Nanobody designs against small ribosomal subunit protein uS4c

Target, small ribosomal subunit protein uS4c: MSRYRGPRLKKIRRLGALPGLTSKGTRPGSDLRNQFRSGKRSQYRIRLEEKQKLRFHYGLTERQLLRYVHIAGKAKGSTGQVLLQLLEMRLDNILFRLGMAPTIPGARQLVNHRHILVNGRIVDIPSYRCKPRDIITTKDKQRSKVLIQNNMDSSTREELPKHLTLDSFQHKGLVNQIIDSKWVGLKINELLVVEYYSRQT

Starting nanobody, numbered sequentially along the chain: QVQLVESGGGLVQVGGSLRLSCVVSGSFNEDWVRGWYRQAPGKRREMVADIFAEPFTEYAGSVKGRFTISRDNAKKTSYLQMNNVKPEDTGVYYCRLGNRDSYWGQGTQVTVSS

Co-folded model of the target and the binder:
Amino acid sequence: MSRYRGPRLKKIRRLGALPGLTSKGTRPGSDLRNQFRSGKRSQYRIRLEEKQKLRFHYGLTERQLLRYVHIAGKAKGSTGQVLLQLLEMRLDNILFRLGMAPTIPGARQLVNHRHILVNGRIVDIPSYRCKPRDIITTKDKQRSKVLIQNNMDSSTREELPKHLTLDSFQHKGLVNQIIDSKWVGLKINELLVVEYYSRQT
Amino acid sequence: QVQLVESGGGLVQVGGSLRLSCVVSGSFNEDWVRGWYRQAPGKRREMVADIFAEPFTEYAGSVKGRFTISRDNAKKTSYLQMNNVKPEDTGVYYCRLGNRDSYWGQGTQVTVSS
Repeated sequence: MSRYRGPRLKKIRRLGALPGLTSKGTRPGSDLRNQFRSGKRSQYRIRLEEKQKLRFHYGLTERQLLRYVHIAGKAKGSTGQVLLQLLEMRLDNILFRLGMAPTIPGARQLVNHRHILVNGRIVDIPSYRCKPRDIITTKDKQRSKVLIQNNMDSSTREELPKHLTLDSFQHKGLVNQIIDSKWVGLKINELLVVEYYSRQT
Repeated sequence: QVQLVESGGGLVQVGGSLRLSCVVSGSFNEDWVRGWYRQAPGKRREMVADIFAEPFTEYAGSVKGRFTISRDNAKKTSYLQMNNVKPEDTGVYYCRLGNRDSYWGQGTQVTVSS
């Protein structure tokens, strides 16, 4: 009997836990090759792997991630922290953090298929940048309500991050504030990601 | 174990006022959503008002400007101030507390007479 080994599970084994990409996980330390391997390019590989972890978690192309790094670099404050804020405030990620989708790709599908309203209007752009006071709701159609309810019924009962409020009964979410970087659900060293891109100049 | 008890219902004349109270007991988080719902005979339960997070409140269109939801965290109580009541406001009023889970009171009857 063969085991399922989809592309998402391979990426988890190589990069560690990617909760935004898949709800399936791996046990820590299950790939002993990573524990004993070293070499000349270990610093480059560390930065690359951290960057790939971020990209695959949020479901971004290389071009999209570079654009976010560029925007974050122009902002005041820590480039790495601003980068994480930009990514965490994406509509597809907000839906994932609310439990309205089990993964970020799943959330992106909900948005693309026009199941999601922001402030009473349909938004079909997964990269829509949510801002404080945005109210996220489900389209008033039975199919949309059933999809969201099924996702919430199957979601983990983890505490919501402090920047989000949820009413599961009404399928309603509120963005209270811009996320504090310490509430990011991905275990990531954002400095390594910024360093990866700074060496490209 | 979370329990909710409504009080303050009763008979009120058209155009009058009534204040409903909902006392919450047990272990709960003050950041959870507070809400009031109502059900008229033969109709579905509908949302009347809620507090998502301060200062975010919402009202059904039929009660906006007449009803006010508030809370007192020290008393573990939420309130629904009903002003200028109309016959269509007649029904059983339920308070709700929740986030991912919903906790409901037993309901209190409000009857608006002419």

All structures and effects on binding described here are computed predictions, not measurements.

The first design applies F52Q + F56G + D101Q to the starting nanobody, which serves as the template. In CDR2, Phe52 lies against target Asp167, Lys172 and Leu174, and Phe56 against Arg133 and Leu174, while CDR3 Asp101 pairs with target Arg157. Predicted affinity falls sharply. No reliable binding arrangement emerges, and removing both aromatic rings plausibly costs too much packing.

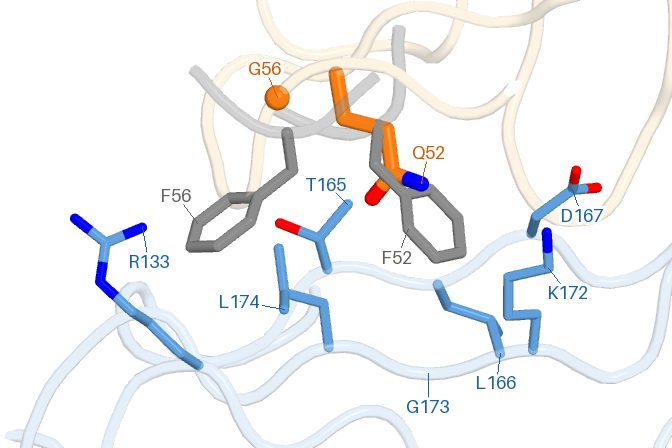
F52Q and F56G laid onto the template's pose near target Arg133, Asp167, Lys172 and Leu174, with old side chains gray, new ones orange and target residues blue. These views use one predicted model apiece and draw its polar contacts as dashes; the text counts only contacts that most of the models share.

R96N + R100M + D101Y alters CDR3. Arg96 forms a salt bridge with target Asp167 and rests on Phe169, Arg100 hydrogen-bonds to Ser155, and Asp101 pairs with Arg157. The combination is predicted to diminish binding greatly. The nanobody's placement becomes uncertain, perhaps because the loop loses charges that complement the target.

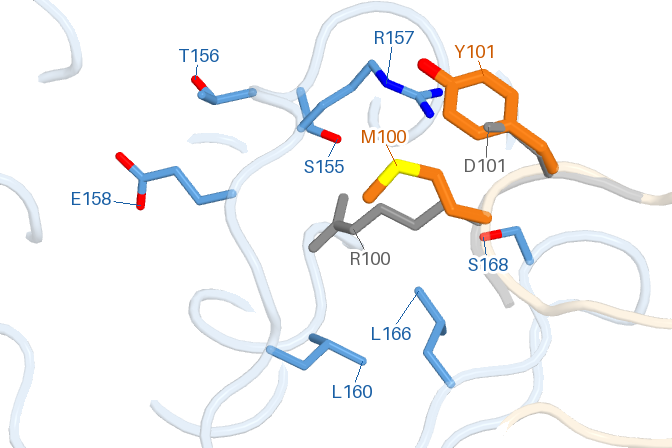
R100M and D101Y laid onto the template's pose near target Ser155, Arg157 and Glu158.

N99L changes a CDR3 residue that hydrogen-bonds to target Ser168, including backbone to backbone. Predicted affinity falls. The model finds no dependable pose. Leucine can still make backbone bonds, so its greasy bulk or its effect on loop shape may be the difficulty.

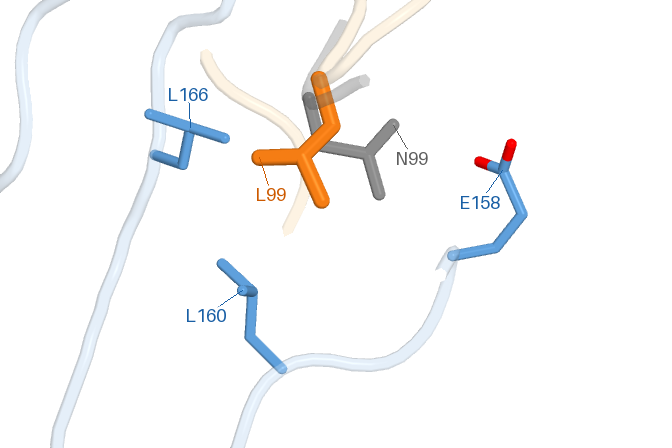
N99L beside target Glu158, Leu160 and Leu166.

F52L + N99L + D101N changes the ring lying on target Leu174, the residue bonded to Ser168 and the partner of Arg157. This is predicted to diminish binding. Placement is again unreliable, and N99L alone could account for the decline, so the other substitutions are hard to judge.

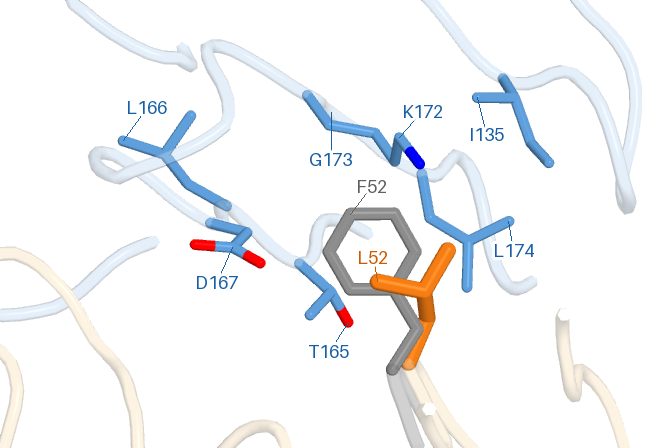
F52L near target Asp167, Lys172 and Leu174.

D31N + A53P + E54L acts on little-used positions: CDR1 Asp31 and CDR2 Glu54 have no consistent partner, and Ala53 only grazes target Thr165, Leu174 and Asn176. Predicted affinity rises greatly, and this design becomes the template. Asn31 hydrogen-bonds to the backbone of target Lys162 and, through its own backbone, to Thr165. Pro53 rests on Thr165 and Asn176, and Leu54 on Arg133, Leu174 and Asn176. Binder Phe56 shifts to target Ile135, while Asp50 gains a hydrogen bond to Gln170 and Arg100 one to the Glu158 backbone. Nonpolar cover over the target's strands probably helps, although the substitutions cannot be credited separately.

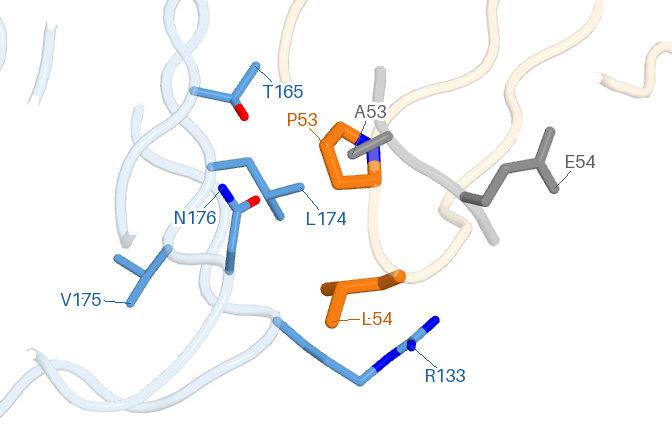
A53P and E54L with target Arg133, Thr165, Leu174 and Asn176.

W32Y replaces a CDR1 tryptophan with no lasting target contact. Predicted affinity holds level, and the template stays. Tyr32 merely brushes target Thr165, while binder Asn31 and Arg100 switch some hydrogen-bond partners. Position 32 seems peripheral.

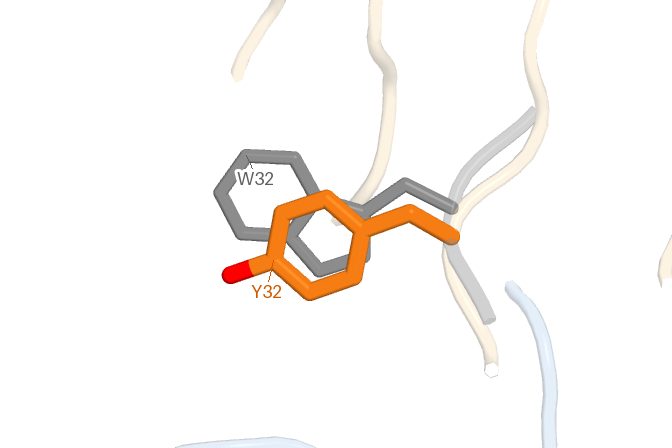
W32Y, with no target residue close enough to be drawn.

In N29D + V33I + F56W, Asn29 starts at the fringe of target Glu159, Val33 against Asp167 and Phe56 against Ile135. A steep fall in predicted affinity follows. Asp29 pairs with target Lys162 but sits near the like charge of Glu159. Ile33 and Trp56 both reach Leu174, while binder Phe52 loses Asp167 and Lys172, and Leu54 loses Leu174. The larger side chains may crowd out established packing, and repulsion may add to the cost.

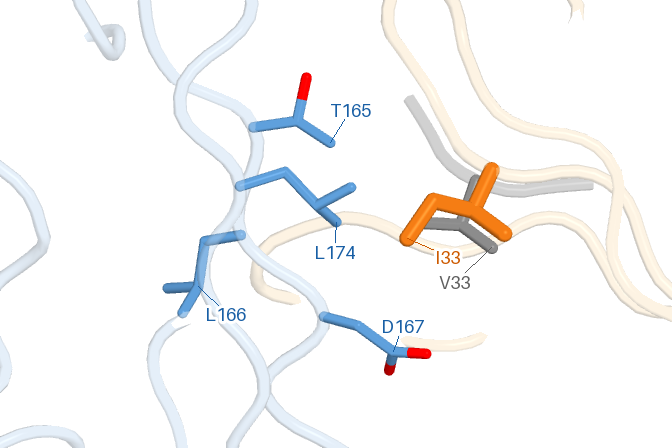
V33I beside target Thr165, Asp167 and Leu174.

F52W enlarges the ring that lies on target Asp167, Lys172 and Leu174. It is predicted to boost binding and joins the template. Trp52 keeps those partners and adds Thr165. As the only substitution, it earns the credit, probably because the broader indole covers more of the strand surface.

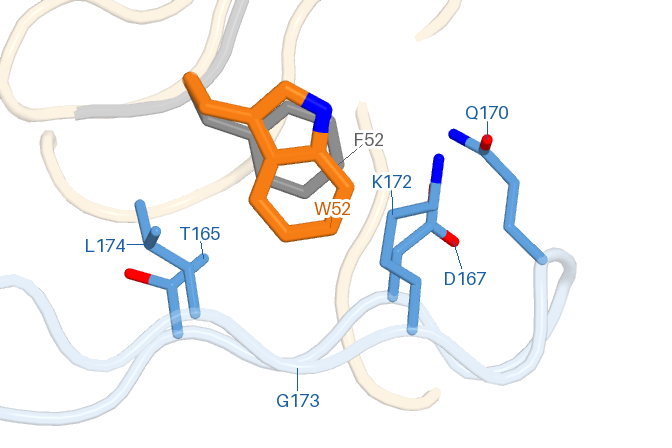
F52W with target Thr165, Asp167, Lys172 and Leu174.

Next comes N31L + F56I + E58D. Asn31 hydrogen-bonds to target Lys162 and Thr165, Phe56 touches Ile135, and CDR2 Glu58 forms a salt bridge with Lys172. Predicted affinity rises, and all three substitutions are carried forward. Leu31 leans on Lys162 and retains the backbone bond to Thr165. Ile56 spans Arg133, Ile135 and Leu174, and Trp52 now reaches Gly173. The shorter Asp58 gives up the salt bridge. Better nonpolar fit, including against the hydrocarbon stems of lysine and arginine, seems to outweigh that loss.

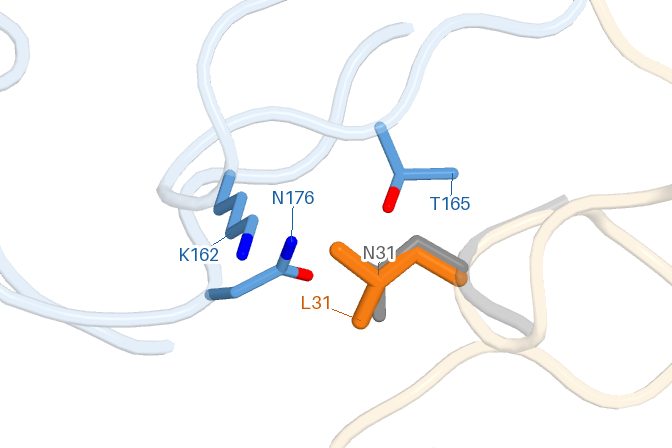
N31L near target Lys162, Thr165 and Asn176.

W32Q + P55D + N99G changes Trp32, which skims target Thr165, and Pro55 and Asn99, whose backbones bond to Arg133 and Ser168 respectively. Predicted affinity is essentially unchanged, so the template stands. Gln32 and Asp55 find no stable partner, and CDR2 loses some packing, but Gly99 preserves the Ser168 bond and binder Arg100 adds one. The asparagine side chain at 99 appears dispensable, even though leucine was a poor replacement.

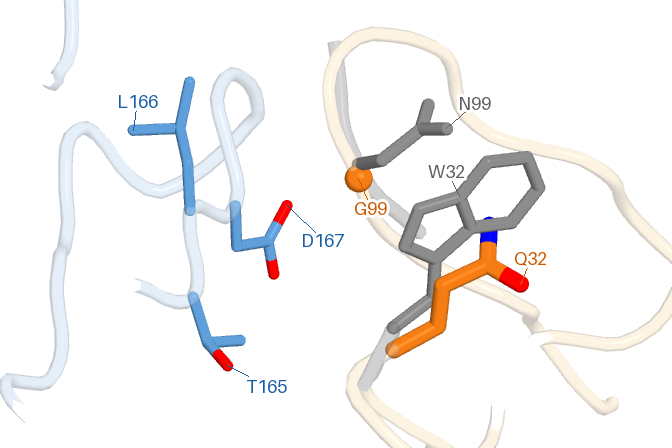
N99G and W32Q near target Thr165, Leu166 and Asp167.

N29S shortens a CDR1 residue that now hydrogen-bonds to target Glu159. Binding is predicted to stay about the same, and the substitution is not kept. Ser29 makes no persistent contact, suggesting that this bond is worth little, as is common where water competes.

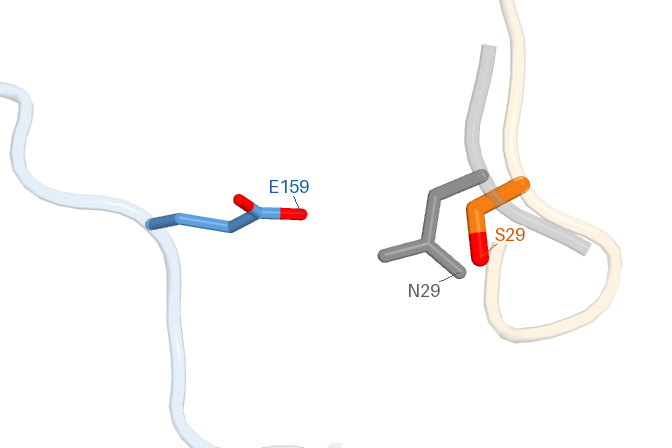
N29S beside target Glu159.

L54R + R96W + R100N replaces Leu54, nestled among target Arg133, Leu174 and Asn176; Arg96, which engages Asp167 and Phe169; and Arg100, which lies along Arg157 and bonds to the Glu158 backbone. Predicted affinity falls steeply. No trustworthy pose remains. Arg54 would bring positive charge next to target Arg133, and both CDR3 arginines are gone, so several causes are plausible.

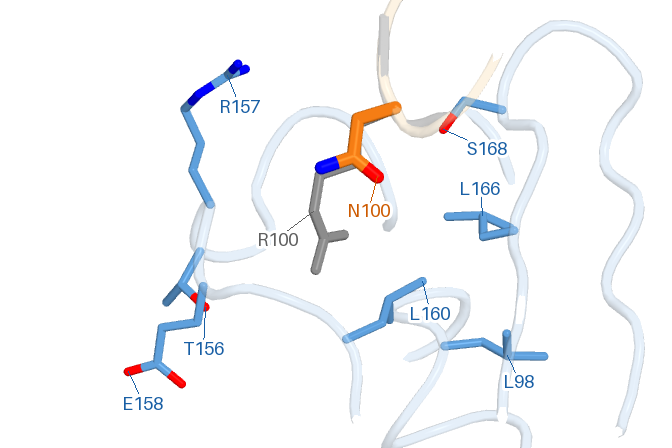
R100N laid onto the template's pose near target Arg157, Glu158 and Ser168.

L31V + V33H + P55R alters Leu31, resting on target Lys162; Val33, lightly touching Thr165 and Asp167; and Pro55, backbone-bonded to Arg133. The set is predicted to diminish binding severely. Val31 keeps its bond to Thr165 but no longer reaches Lys162, His33 presses on Asp167, and Arg55 has no steady partner. As with Ile33, a larger residue at 33 coincides with Leu54 leaving target Leu174, which hints at crowding.

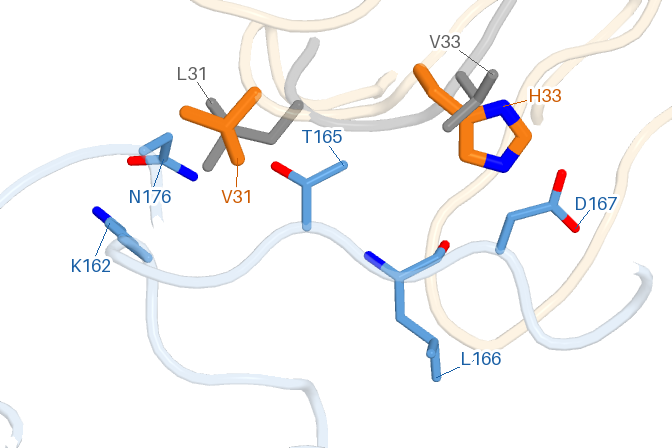
L31V and V33H with target Lys162, Thr165 and Asp167.

L31Q + W32L + R100I removes the leucine on target Lys162, the tryptophan near Thr165 and the arginine at Arg157 and Glu158. Predicted affinity drops by a large margin. Yet Gln31 hydrogen-bonds to the backbones of target Pro161, Lys162 and Leu164, and Ile100 lies against Arg157 and Glu158, while Leu32 has no regular contact. The contacts do not readily explain the fall, though losing Arg100's charge and its bond to Glu158 is a candidate.

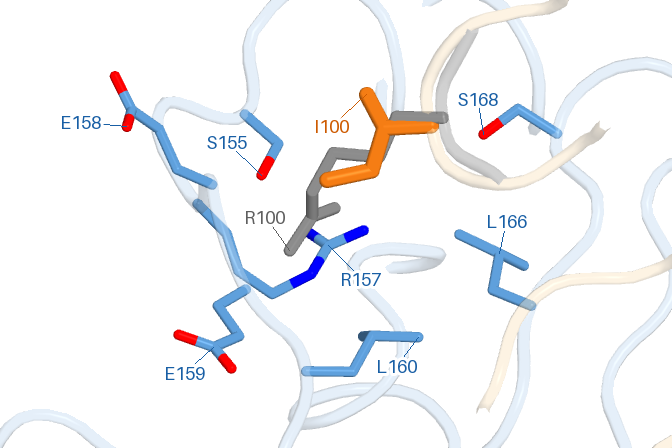
R100I near target Arg157, Glu158 and Ser168.

P55D + N99G + D101G changes the residues backbone-bonded to target Arg133 and Ser168, along with the salt-bridge partner of Arg157. Predicted affinity shows little change, and the template is retained. Gly99 still bonds to Ser168, while Asp55 and Gly101 make no lasting contacts. CDR2 again sheds some packing, and Leu54 takes over the backbone bond to Arg133. The Asp101 salt bridge appears unnecessary in this setting.

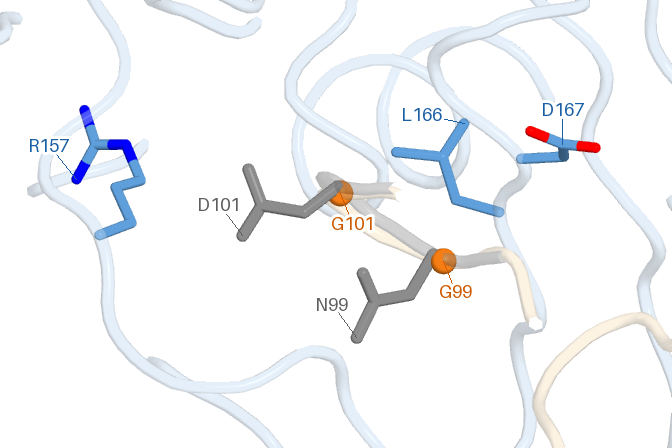
N99G and D101G near target Arg157, Leu166 and Asp167.

The best design overall carries D31L + F52W + A53P + E54L + F56I + E58D. Its interface is modelled with confidence, and its predicted affinity is far above the starting nanobody's.

Final sequence: QVQLVESGGGLVQVGGSLRLSCVVSGSFNELWVRGWYRQAPGKRREMVADIWPLPITDYAGSVKGRFTISRDNAKKTSYLQMNNVKPEDTGVYYCRLGNRDSYWGQGTQVTVSS

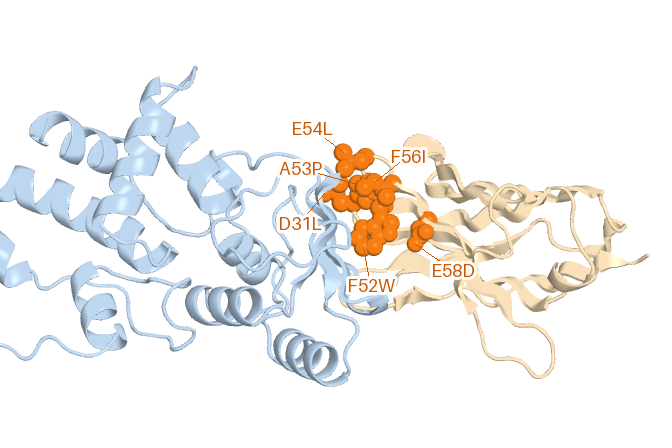
The whole final complex, with the target pale blue, the binder pale orange and side chains that differ from the start as orange spheres.

For this target, the predictions favor close nonpolar packing by CDR2 across Arg133, Ile135, Thr165, Leu174 and Asn176. Tryptophan at binder position 52 has the most direct support. Pro53, Leu54 and Ile56 complete that surface, and Leu31 rests on target Lys162, though each arrived with other substitutions. Framework Tyr37 on target Phe169 and CDR2 Asp50 bonded to Gln170 also contribute contacts but were never varied.

In CDR3, the predictions favor keeping Arg96 against target Asp167 and Phe169, and Arg100 along Arg157 and Glu158. Every design replacing either has much lower predicted affinity, although neither was changed alone. Position 99 bonds to target Ser168 through its backbone and accepts asparagine or glycine. The side chains at 32, 58 and 101, and the hydrogen bond from 29, seem to matter less.

The predictions argue against leucine at 99 and, less certainly, against enlarging Val33, stripping the ring from 52, charging 54 or placing an acid at 29 beside target Glu159. Added contacts alone are not enough, particularly when they displace existing CDR2 packing.